The target was the beta subunit of biphenyl dioxygenase from Pseudomonadota: MNASVIEHVAAMPVDLDPAKCQAVLNFLVREARLADESRWDEWEALLEDDMLYWVPGGGPNPDPDTTLSILADHRARLGNRIAQLKTGRRLSQQPVSPMRRLLSNIEMEAISDTETRAYANFALYEYRVQSTHQIVLWAGRYEYRLRARADGSLGMFYKRVDLLNAAGPLPSMAFLI

The starting design was a 63-residue minibinder: SEEEEKEKTIDELYDFFKKNASPDDFEYLKKMLKLARKALRAGQYVQQALDVLMQLAVDTANQ

Computed backbone of the complex, before any changes:
């Protein structure tokens, strides 16, 4: 019962086989953990050369090229942002906030034989150890697009973060969501 | 007004990045500031995007 129930709850769209669903789920969990632990070299290794990291604004019909985004980084810009996170020299980010990302309501669908889309609701708890000593909640939905690599691993070429409060005030963002 | 203050912030960020950002970074930042001004004039909430750009300006100044 246990493995069957977990597979049914976690990763069962009709159009993917169970092994592929499990690989995608493992990717999502690992991506979240790497971000939680500020393991940015390992996180960056997940990225494909055609990556888009996108946090849309709250307006209608968002488009990363023609409407304002909170963040819209292609691979080169994202690399620069990761490099800044790794320096450890920003006083507003030291010590680094401990974080926990909880993922739920996971959905998966094939884009092609080698590319898969996944959705997850998220709750991100951030302990602001460097300032207020409070736990701040970030909430929303992730969309991932993943590509099978020649070595059998998955690479990420798209991460969209739809924040619940994207159209209103947000706490300061000193990390990747 | 708040709109006038945000327009001023966009102008200041533009001038700062023009002087201080690498050419590749400035092309991206110029695009983001243009979109921010368009959104602001359309009555959309822009402060989160401006906060991200202001943090990038602080990062650039500390390099």
């Amino acid at each position: 019962m246990n493995a069957s129930v977990i597979e049914h709850v976690a990763a069962m769209p009709v159009d993917l086989d169970p092994a592929k669903c499990q690989a995608v789920l493992n990717f999502l969990v690992r991506e979240a953990r790497l971000a939680d632990e500020s393991r940015w070299d390992e996180w960056e290794a997940l990225l494909e050369d055609d990556m888009l990291y996108w946090v849309p604004g709250g307006g209608p019909n968002p488009d990363p090229d023609t409407t304002l985004s909170i963040l819209a980084d292609h691979r080169a810009r994202l690399g620069n942002r990761i490099a800044q996170l790794k320096t450890g020299r920003r006083l507003s980010q030291q010590p680094v906030s401990p974080m926990r990302r909880l993922l739920s309501n996971i959905e998966m669908e094939a884009i092609s034989d080698t590319e898969t889309r996944a959705y997850a609701n998220f709750a991100l708890y951030e302990y602001r150890v460097q300032s207020t000593h409070q736990i701040v909640l970030w909430a929303g939905r992730y969309e991932y697009r993943l590509r099978a690599r020649a070595d059998g691993s998955l690479g990420m070429f798209y991460k969209r973060v739809d924040l619940l409060n994207a159209a209103g005030p947000l706490p300061s963002m000193a990390f990747l969501i | 007004s708040e709109e006038e203050e945000k327009e001023k912030t966009i102008d200041e960020l533009y001038d700062f990045f023009k002087k201080n950002a690498s050419p590749d970074d400035f092309e991206y930042l110029k695009k983001m500031l243009k979109l921010a001004r368009k959104a602001l004039r359309a009555g959309q909430y822009v402060q989160q995007a401006l906060d991200v750009l202001m943090q990038l300006a602080v990062d650039t100044a500390n390099q």

The site centred on the target's loop and strand from Pro64 to Asp73, flanked by a basic patch (Arg77, Arg81, Arg90) and the Ala167 to Leu170 loop. The binder faced it with its second and third helices and the loop joining them. All structures and binding effects described here were computed, not measured.

The first mutant, p.Val46Glu, replaced a loop valine that rested on target Leu68. It was predicted to outperform the starting design and became the incumbent. Glu46 found no steady partner, although binder Met32 reached target Leu68 and binder Tyr45 reached target Gly58 and Gly59. Any benefit was probably indirect.

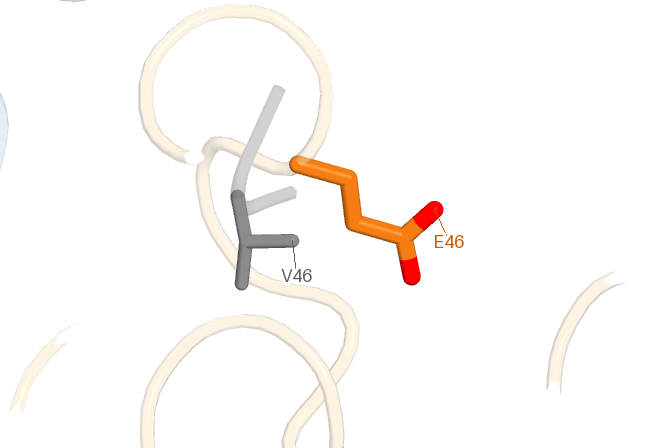
The p.Val46Glu site, old binder laid onto the new pose, with the old side chain gray and the new orange; target residues, blue in close-ups, are too distant to be drawn. These views use one predicted model apiece and draw its polar contacts as dashes; a bond that most other predictions lack is treated as absent in the text.

In the third helix, p.Leu56Asp replaced a leucine that grazed target Arg77. It made the binder superior to the incumbent in predicted binding and was kept. Asp56 formed salt bridges with target Arg77 and Arg81, suggesting that a carboxylate suited this basic patch better than a hydrocarbon.

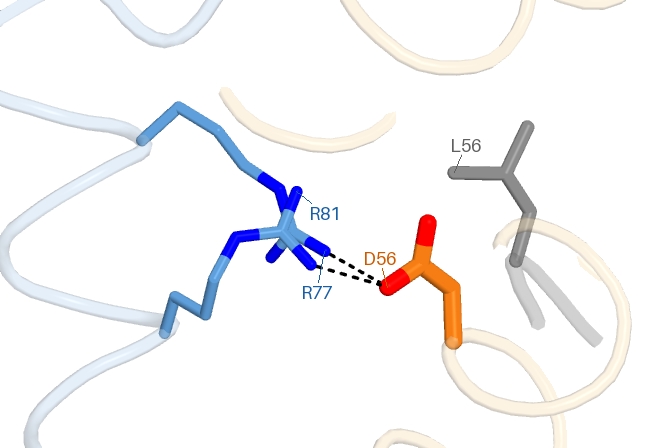
The p.Leu56Asp site with target Arg77 and Arg81.

The reversion p.Glu46Val removed a glutamate that only brushed target Leu68. The complex was predicted to form about as readily, and the incumbent stayed. Valine regained its packing against Leu68, but with binder Asp56 present, the choice between these residues seemed to matter little.

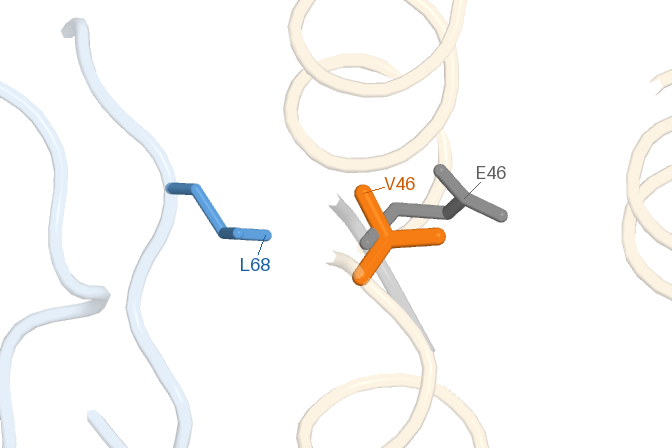
The p.Glu46Val site with target Leu68.

In the second helix, p.Leu35Asn replaced a leucine lying across target Thr66, Thr67 and Leu68. It was a large predicted loss for binding and was dropped. Asn35 kept those neighbours and hydrogen-bonded to the target backbone at Asp65 and Thr67, but binder Ala36 lost target Leu68 and binder Asn62 lost target Arg89. In this background, the new bonds may not have repaid the cost of burying an amide.

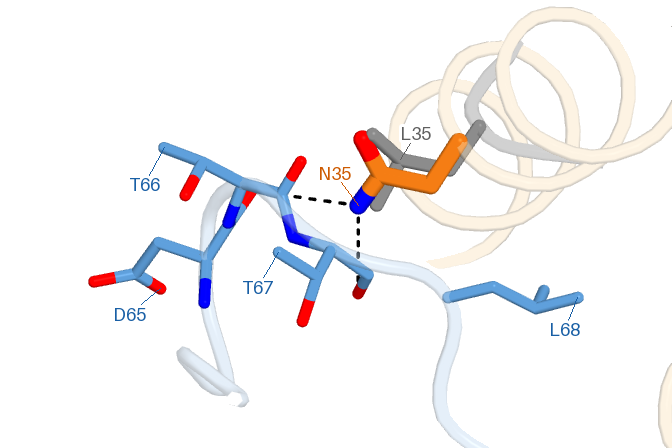
The p.Leu35Asn site with target Asp65 to Leu68.

One turn along, p.Ala39Arg changed an alanine that sat against target Leu68. Predicted binding worsened sharply, so alanine stayed. Arg39 still touched Leu68, and the contacts did not explain the loss. A long, charged side chain may have fitted poorly beside the leucine.

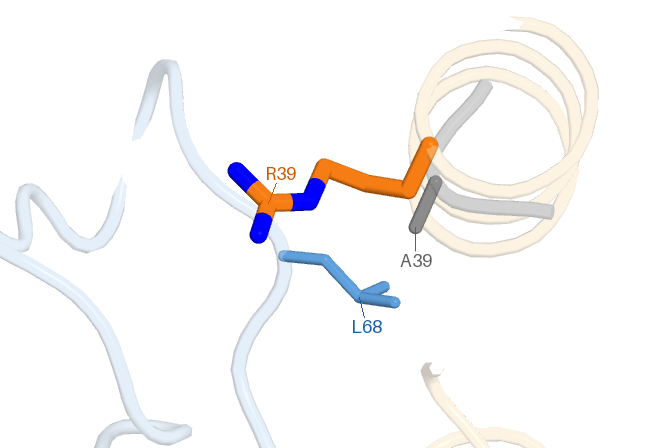
The p.Ala39Arg site with target Leu68.

Next came p.Leu29Tyr + p.Lys34Arg + p.Leu35Asn + p.Gln48Pro. Leu29 had skimmed target Arg77, Lys34 had no steady partner, and Leu35 covered target Thr66 to Leu68. Gln48 had touched target Ile70 and Leu170 and bonded to the Ala166 backbone. This set was predicted to outperform the incumbent and replaced it. Tyr29 hydrogen-bonded to target Arg77, Arg34 to the target backbone at Asp65, and Asn35 to that at Asp65 and Thr67. Pro48 kept both hydrophobic contacts, perhaps also stiffening the start of the third helix. The other mutations apparently offset or accommodated Asn35, but none could be credited alone.

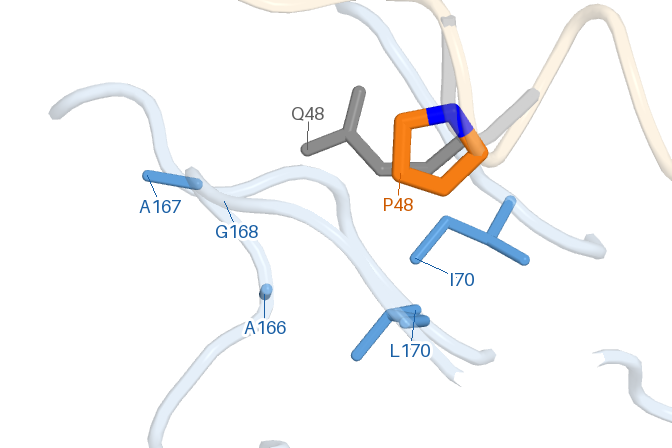
The p.Gln48Pro site with target Ile70, Ala166 to Gly168 and Leu170.

The pair p.Met32Val + p.Tyr45Ile altered a methionine on target Ser69, Leu71 and Ala72, and a tyrosine on target Ala167 to Pro169. It left the binder far inferior in predicted binding and was discarded. Val32 scarcely reached target Leu68, and Ile45 settled on that leucine instead of the tyrosine's loop. Both branched replacements probably lacked reach, though their effects were not separated.

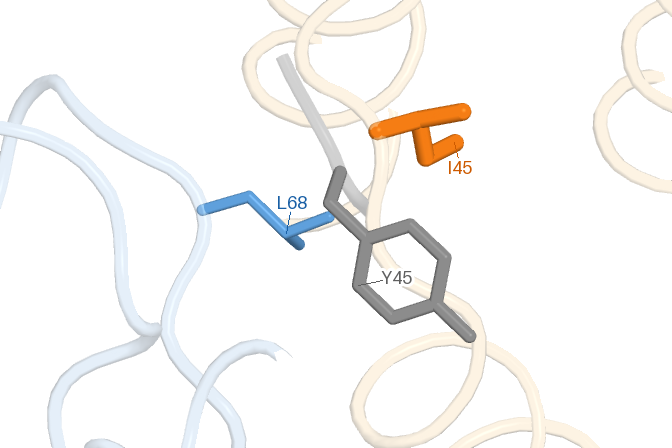
The p.Tyr45Ile site with target Leu68, old binder laid onto the new pose.

Another mutant was p.Tyr45Ser + p.Pro48Phe + p.Ala49Met + p.Asp59Arg. Tyr45 had covered target Ala167 to Pro169, Pro48 target Ile70 and Leu170, and Ala49 target Leu68, while Asp59 met target Gln84 and Arg90. The complex was predicted to form far less readily, and the incumbent stood. Ser45 made little contact, Phe48 took over the tyrosine's loop but left target Ile70, and Met49 added target Ser69. Arg59 lay near the like charge of target Arg81. Lost tyrosine packing and charge repulsion were both plausible causes.

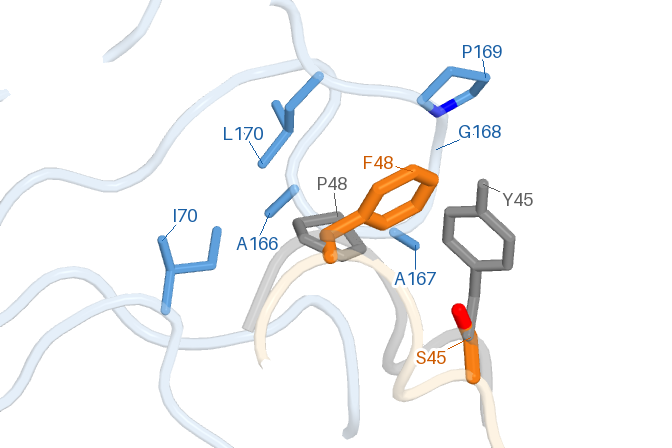
The p.Tyr45Ser + p.Pro48Phe sites with target Ile70 and Ala166 to Leu170.

The set p.Asp25Ile + p.Tyr28Phe + p.Asp56Pro + p.Asn62Leu changed polar residues. Asp25 had engaged target Arg77 and Asn80, Tyr28 target Ala72, Asp73 and Arg77, Asp56 target Arg77 and Arg81, and Asn62 the target backbone at Arg89. It was a large predicted loss for binding and was rejected. No reliable pose emerged, so new contacts could not be read. Removing both acids facing Arg77 may have contributed, as may a proline in mid-helix.

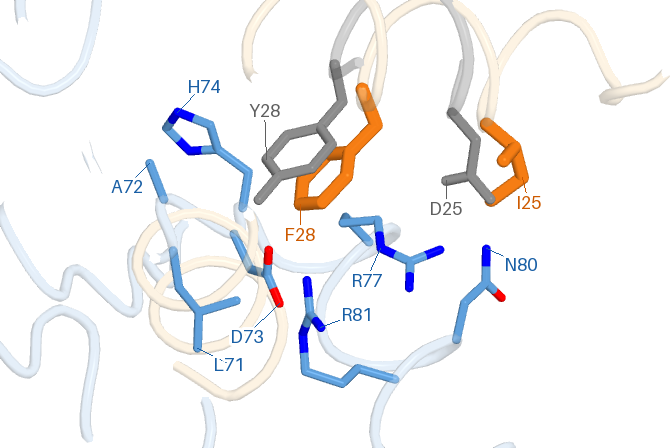
The p.Asp25Ile + p.Tyr28Phe sites laid onto the earlier pose, with target Leu71 to His74, Arg77, Asn80 and Arg81.

On its own, p.Pro48Ile replaced the proline against target Ile70 and Leu170. Predicted binding worsened, and proline was retained. Ile48 kept both partners, but binder Tyr45 lost target Ala167 and Gly168, while binder Glu46 engaged target Gly57 to Gly59. Proline may have helped by shaping the binder's preceding loop.

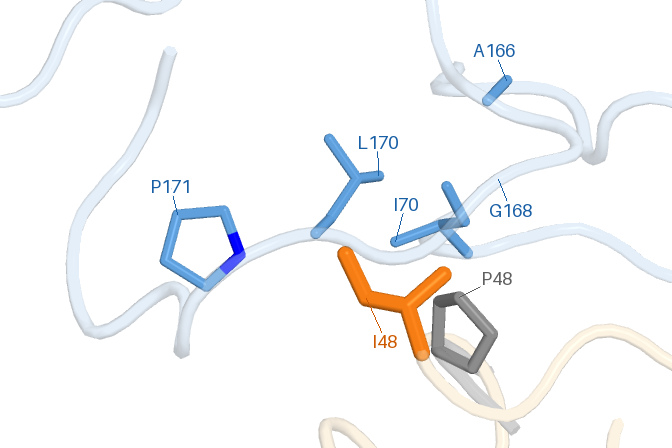
The p.Pro48Ile site with target Ile70, Ala166, Gly168, Leu170 and Pro171.

In p.Tyr28His + p.Glu46Val, the outgoing tyrosine had touched target Ala72 and Arg77 and hydrogen-bonded to Asp73 and the Ala72 backbone, and the glutamate had leaned on target Leu68. The pair outperformed the incumbent in the predictions and was carried forward. His28 packed against target Arg77 and hydrogen-bonded to it, while Val46 lay on Leu68. Since valine had been neutral earlier, histidine was the likelier contributor, although the background had changed.

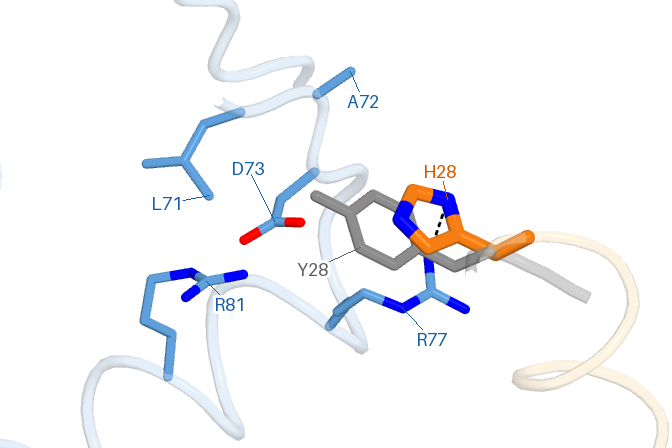
The p.Tyr28His site with target Leu71 to Asp73, Arg77 and Arg81.

The mutant p.Tyr29Phe + p.Ala36Val changed residues that by then only grazed target Arg77 and Leu68, respectively. It put the binder on par with the incumbent in predicted binding and was not adopted. Both replacements packed against those partners, but binder Ala49 lost Leu68, so packing may simply have been redistributed.

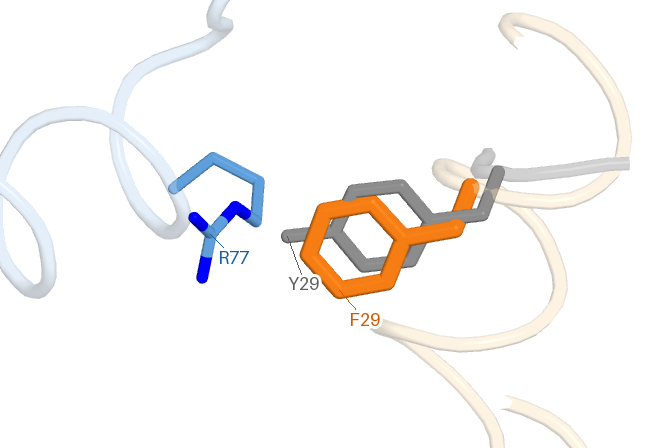
The p.Tyr29Phe site with target Arg77.

With p.Met32Leu, the methionine spanning target Ser69, Leu71 and Ala72 was shortened. The modelled complex formed about as readily, and methionine stayed. Leu32 only skimmed Ser69 and Ala72, and binder Asp25 lost its salt bridge to target Arg77. The contacts did not explain this tolerance, which suggested that methionine's full reach was dispensable.

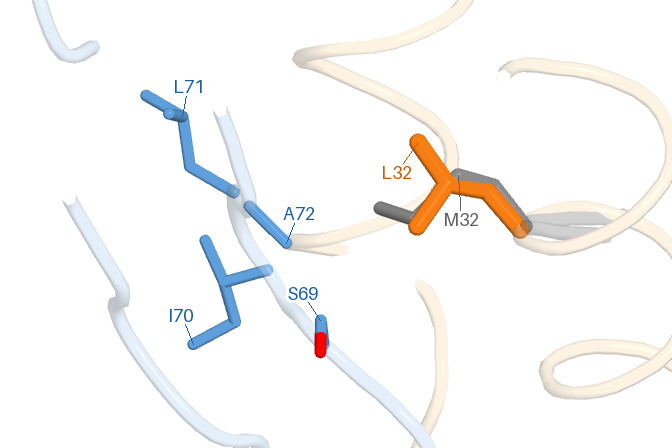
The p.Met32Leu site with target Ser69 to Ala72.

Then came p.Asn35Glu + p.Ala36Gly + p.Ala49Ile + p.Val52Glu. Asn35 had bonded to the target backbone at Asp65 and Thr67, both alanines bordered target Leu68, and Val52 rested on target Leu71. The set was a heavy predicted loss for binding and was dropped. Glu35 lost the bonds and lay on Leu68, Gly36 hardly touched it, Ile49 added target Ile70, and Glu52 met target Leu71 and Met173. Carboxylates against hydrophobic side chains and a helix-loosening glycine were all possible liabilities.

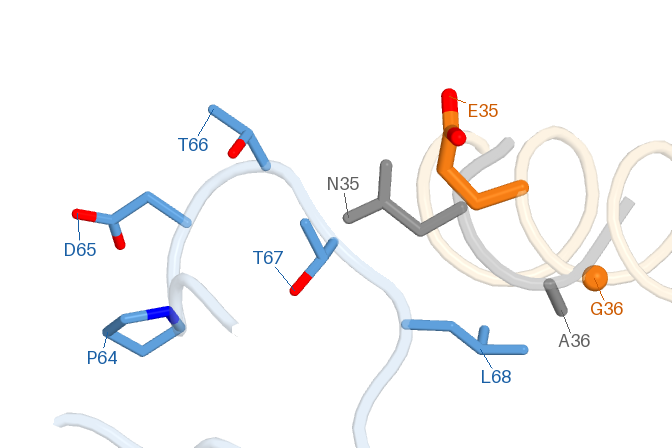
The p.Asn35Glu + p.Ala36Gly sites with target Pro64 to Leu68.

In the third helix, p.Gln55Arg replaced a glutamine lying against target Arg90. Predicted binding held, and the incumbent remained. Arg55 had no lasting target contact, implying that the glutamine's packing contributed little.

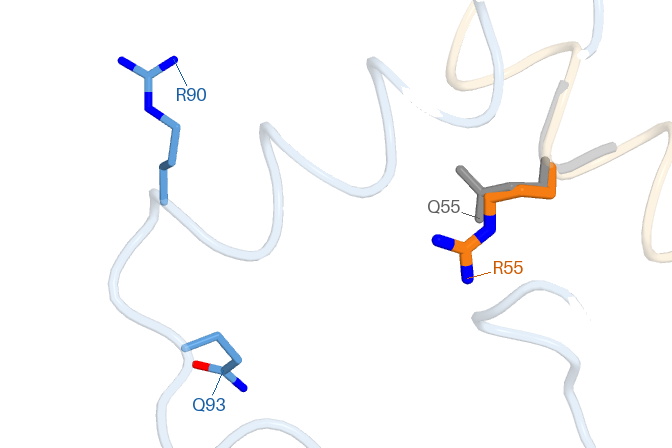
The p.Gln55Arg site with target Arg90 and Gln93.

The mutation p.Asp59Gln neutralised an aspartate that touched target Gln84 and formed a salt bridge with Arg90. It was predicted to match the incumbent, which stayed. Gln59 packed against both partners, while binder Gln55 lost Arg90. The salt bridge seemed optional, perhaps because water competed for it.

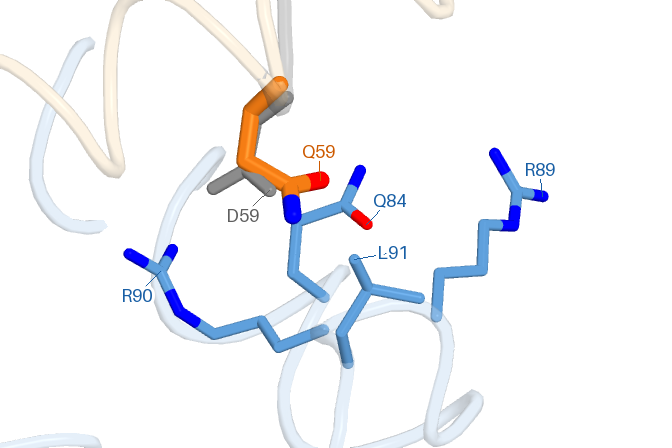
The p.Asp59Gln site with target Gln84 and Arg89 to Leu91.

At the same position, p.Asp59Thr again removed the acid facing target Gln84 and Arg90. It left predicted binding on par with the incumbent's and was not kept. Thr59 touched only Gln84, and binder Gln55 again lost Arg90, further suggesting that this arginine offered little.

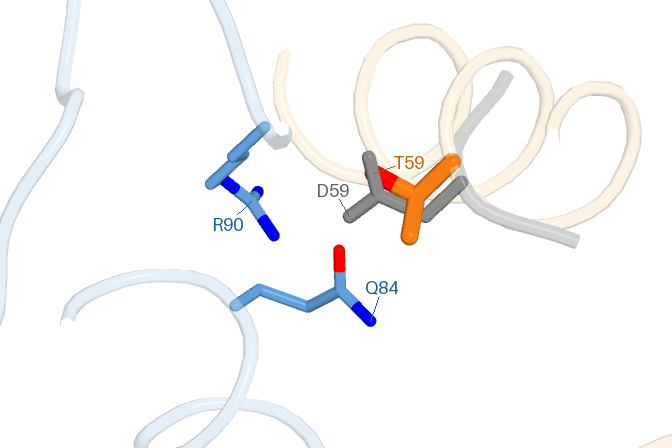
The p.Asp59Thr site with target Gln84 and Arg90.

In p.Asn35Ser + p.Ala39Arg + p.Gln44Asp + p.Asp59Asn, the outgoing Asn35 had held target Asp65 to Thr67, and Ala39 target Leu68. Gln44 had brushed target Gly58, Gly59 and Leu68, and binder Asp59 had met target Gln84 and Arg90. The complex was predicted to form less readily, so the set was rejected. Ser35 bonded to the target backbone at Leu68 and Arg39 at Gly57, Asp44 had no steady partner, and Asn59 kept only Gln84. Binder Lys31 lost its salt bridge to target Asp65. Arg39 was a suspect, given its result alone, but was not isolated here.

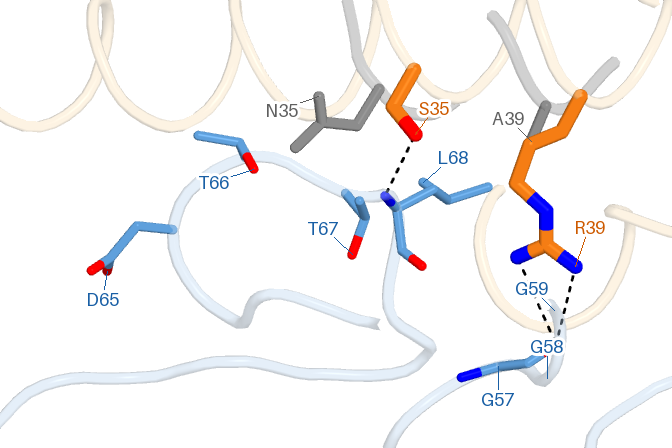
The p.Asn35Ser + p.Ala39Arg sites with target Gly57 to Gly59 and Asp65 to Leu68.

The best design overall carried p.Tyr28His + p.Leu29Tyr + p.Lys34Arg + p.Leu35Asn + p.Gln48Pro + p.Leu56Asp, with position 46 back at valine. It had a confidently modelled interface and was predicted to bind far better than the start. Its sequence was: SEEEEKEKTIDELYDFFKKNASPDDFEHYKKMLRNARKALRAGQYVQPALDVLMQDAVDTANQ

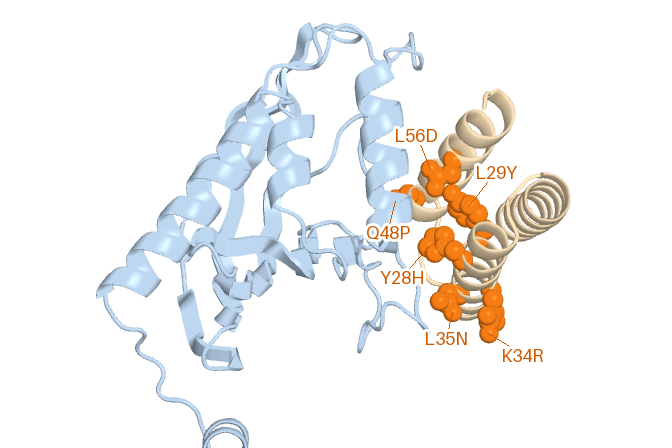
The whole final complex, target pale blue and binder pale orange, with side chains that differ from the start as orange spheres.

The predictions favored a binder with polar partners for target Arg77 and Arg81 and hydrophobic cover for target Leu68, Ile70, Leu71 and Leu170. At the arginines, binder Asp56 had the clearest support, accompanied by Asp25 and His28. On the hydrophobic stretch, the favored binder residues were a small Ala39 and a Pro48 opening the third helix, along with Ala49, Val52 and an aromatic Tyr45 over target Ala167 to Pro169, though those three were varied only in combinations. Binder Asn35, bonding to the target's loop backbone, was favored over leucine only in the company of Tyr29, Arg34 and Pro48.

The models tolerated leucine at binder position 32, valine or glutamate at 46, arginine at 55 and neutral polar residues at 59. They disfavored arginine at 39 and isoleucine at 48, as well as sets that removed the ring at 45, stripped the acids facing target Arg77, put carboxylates on the hydrophobic stretch, or introduced glycine or proline in mid-helix.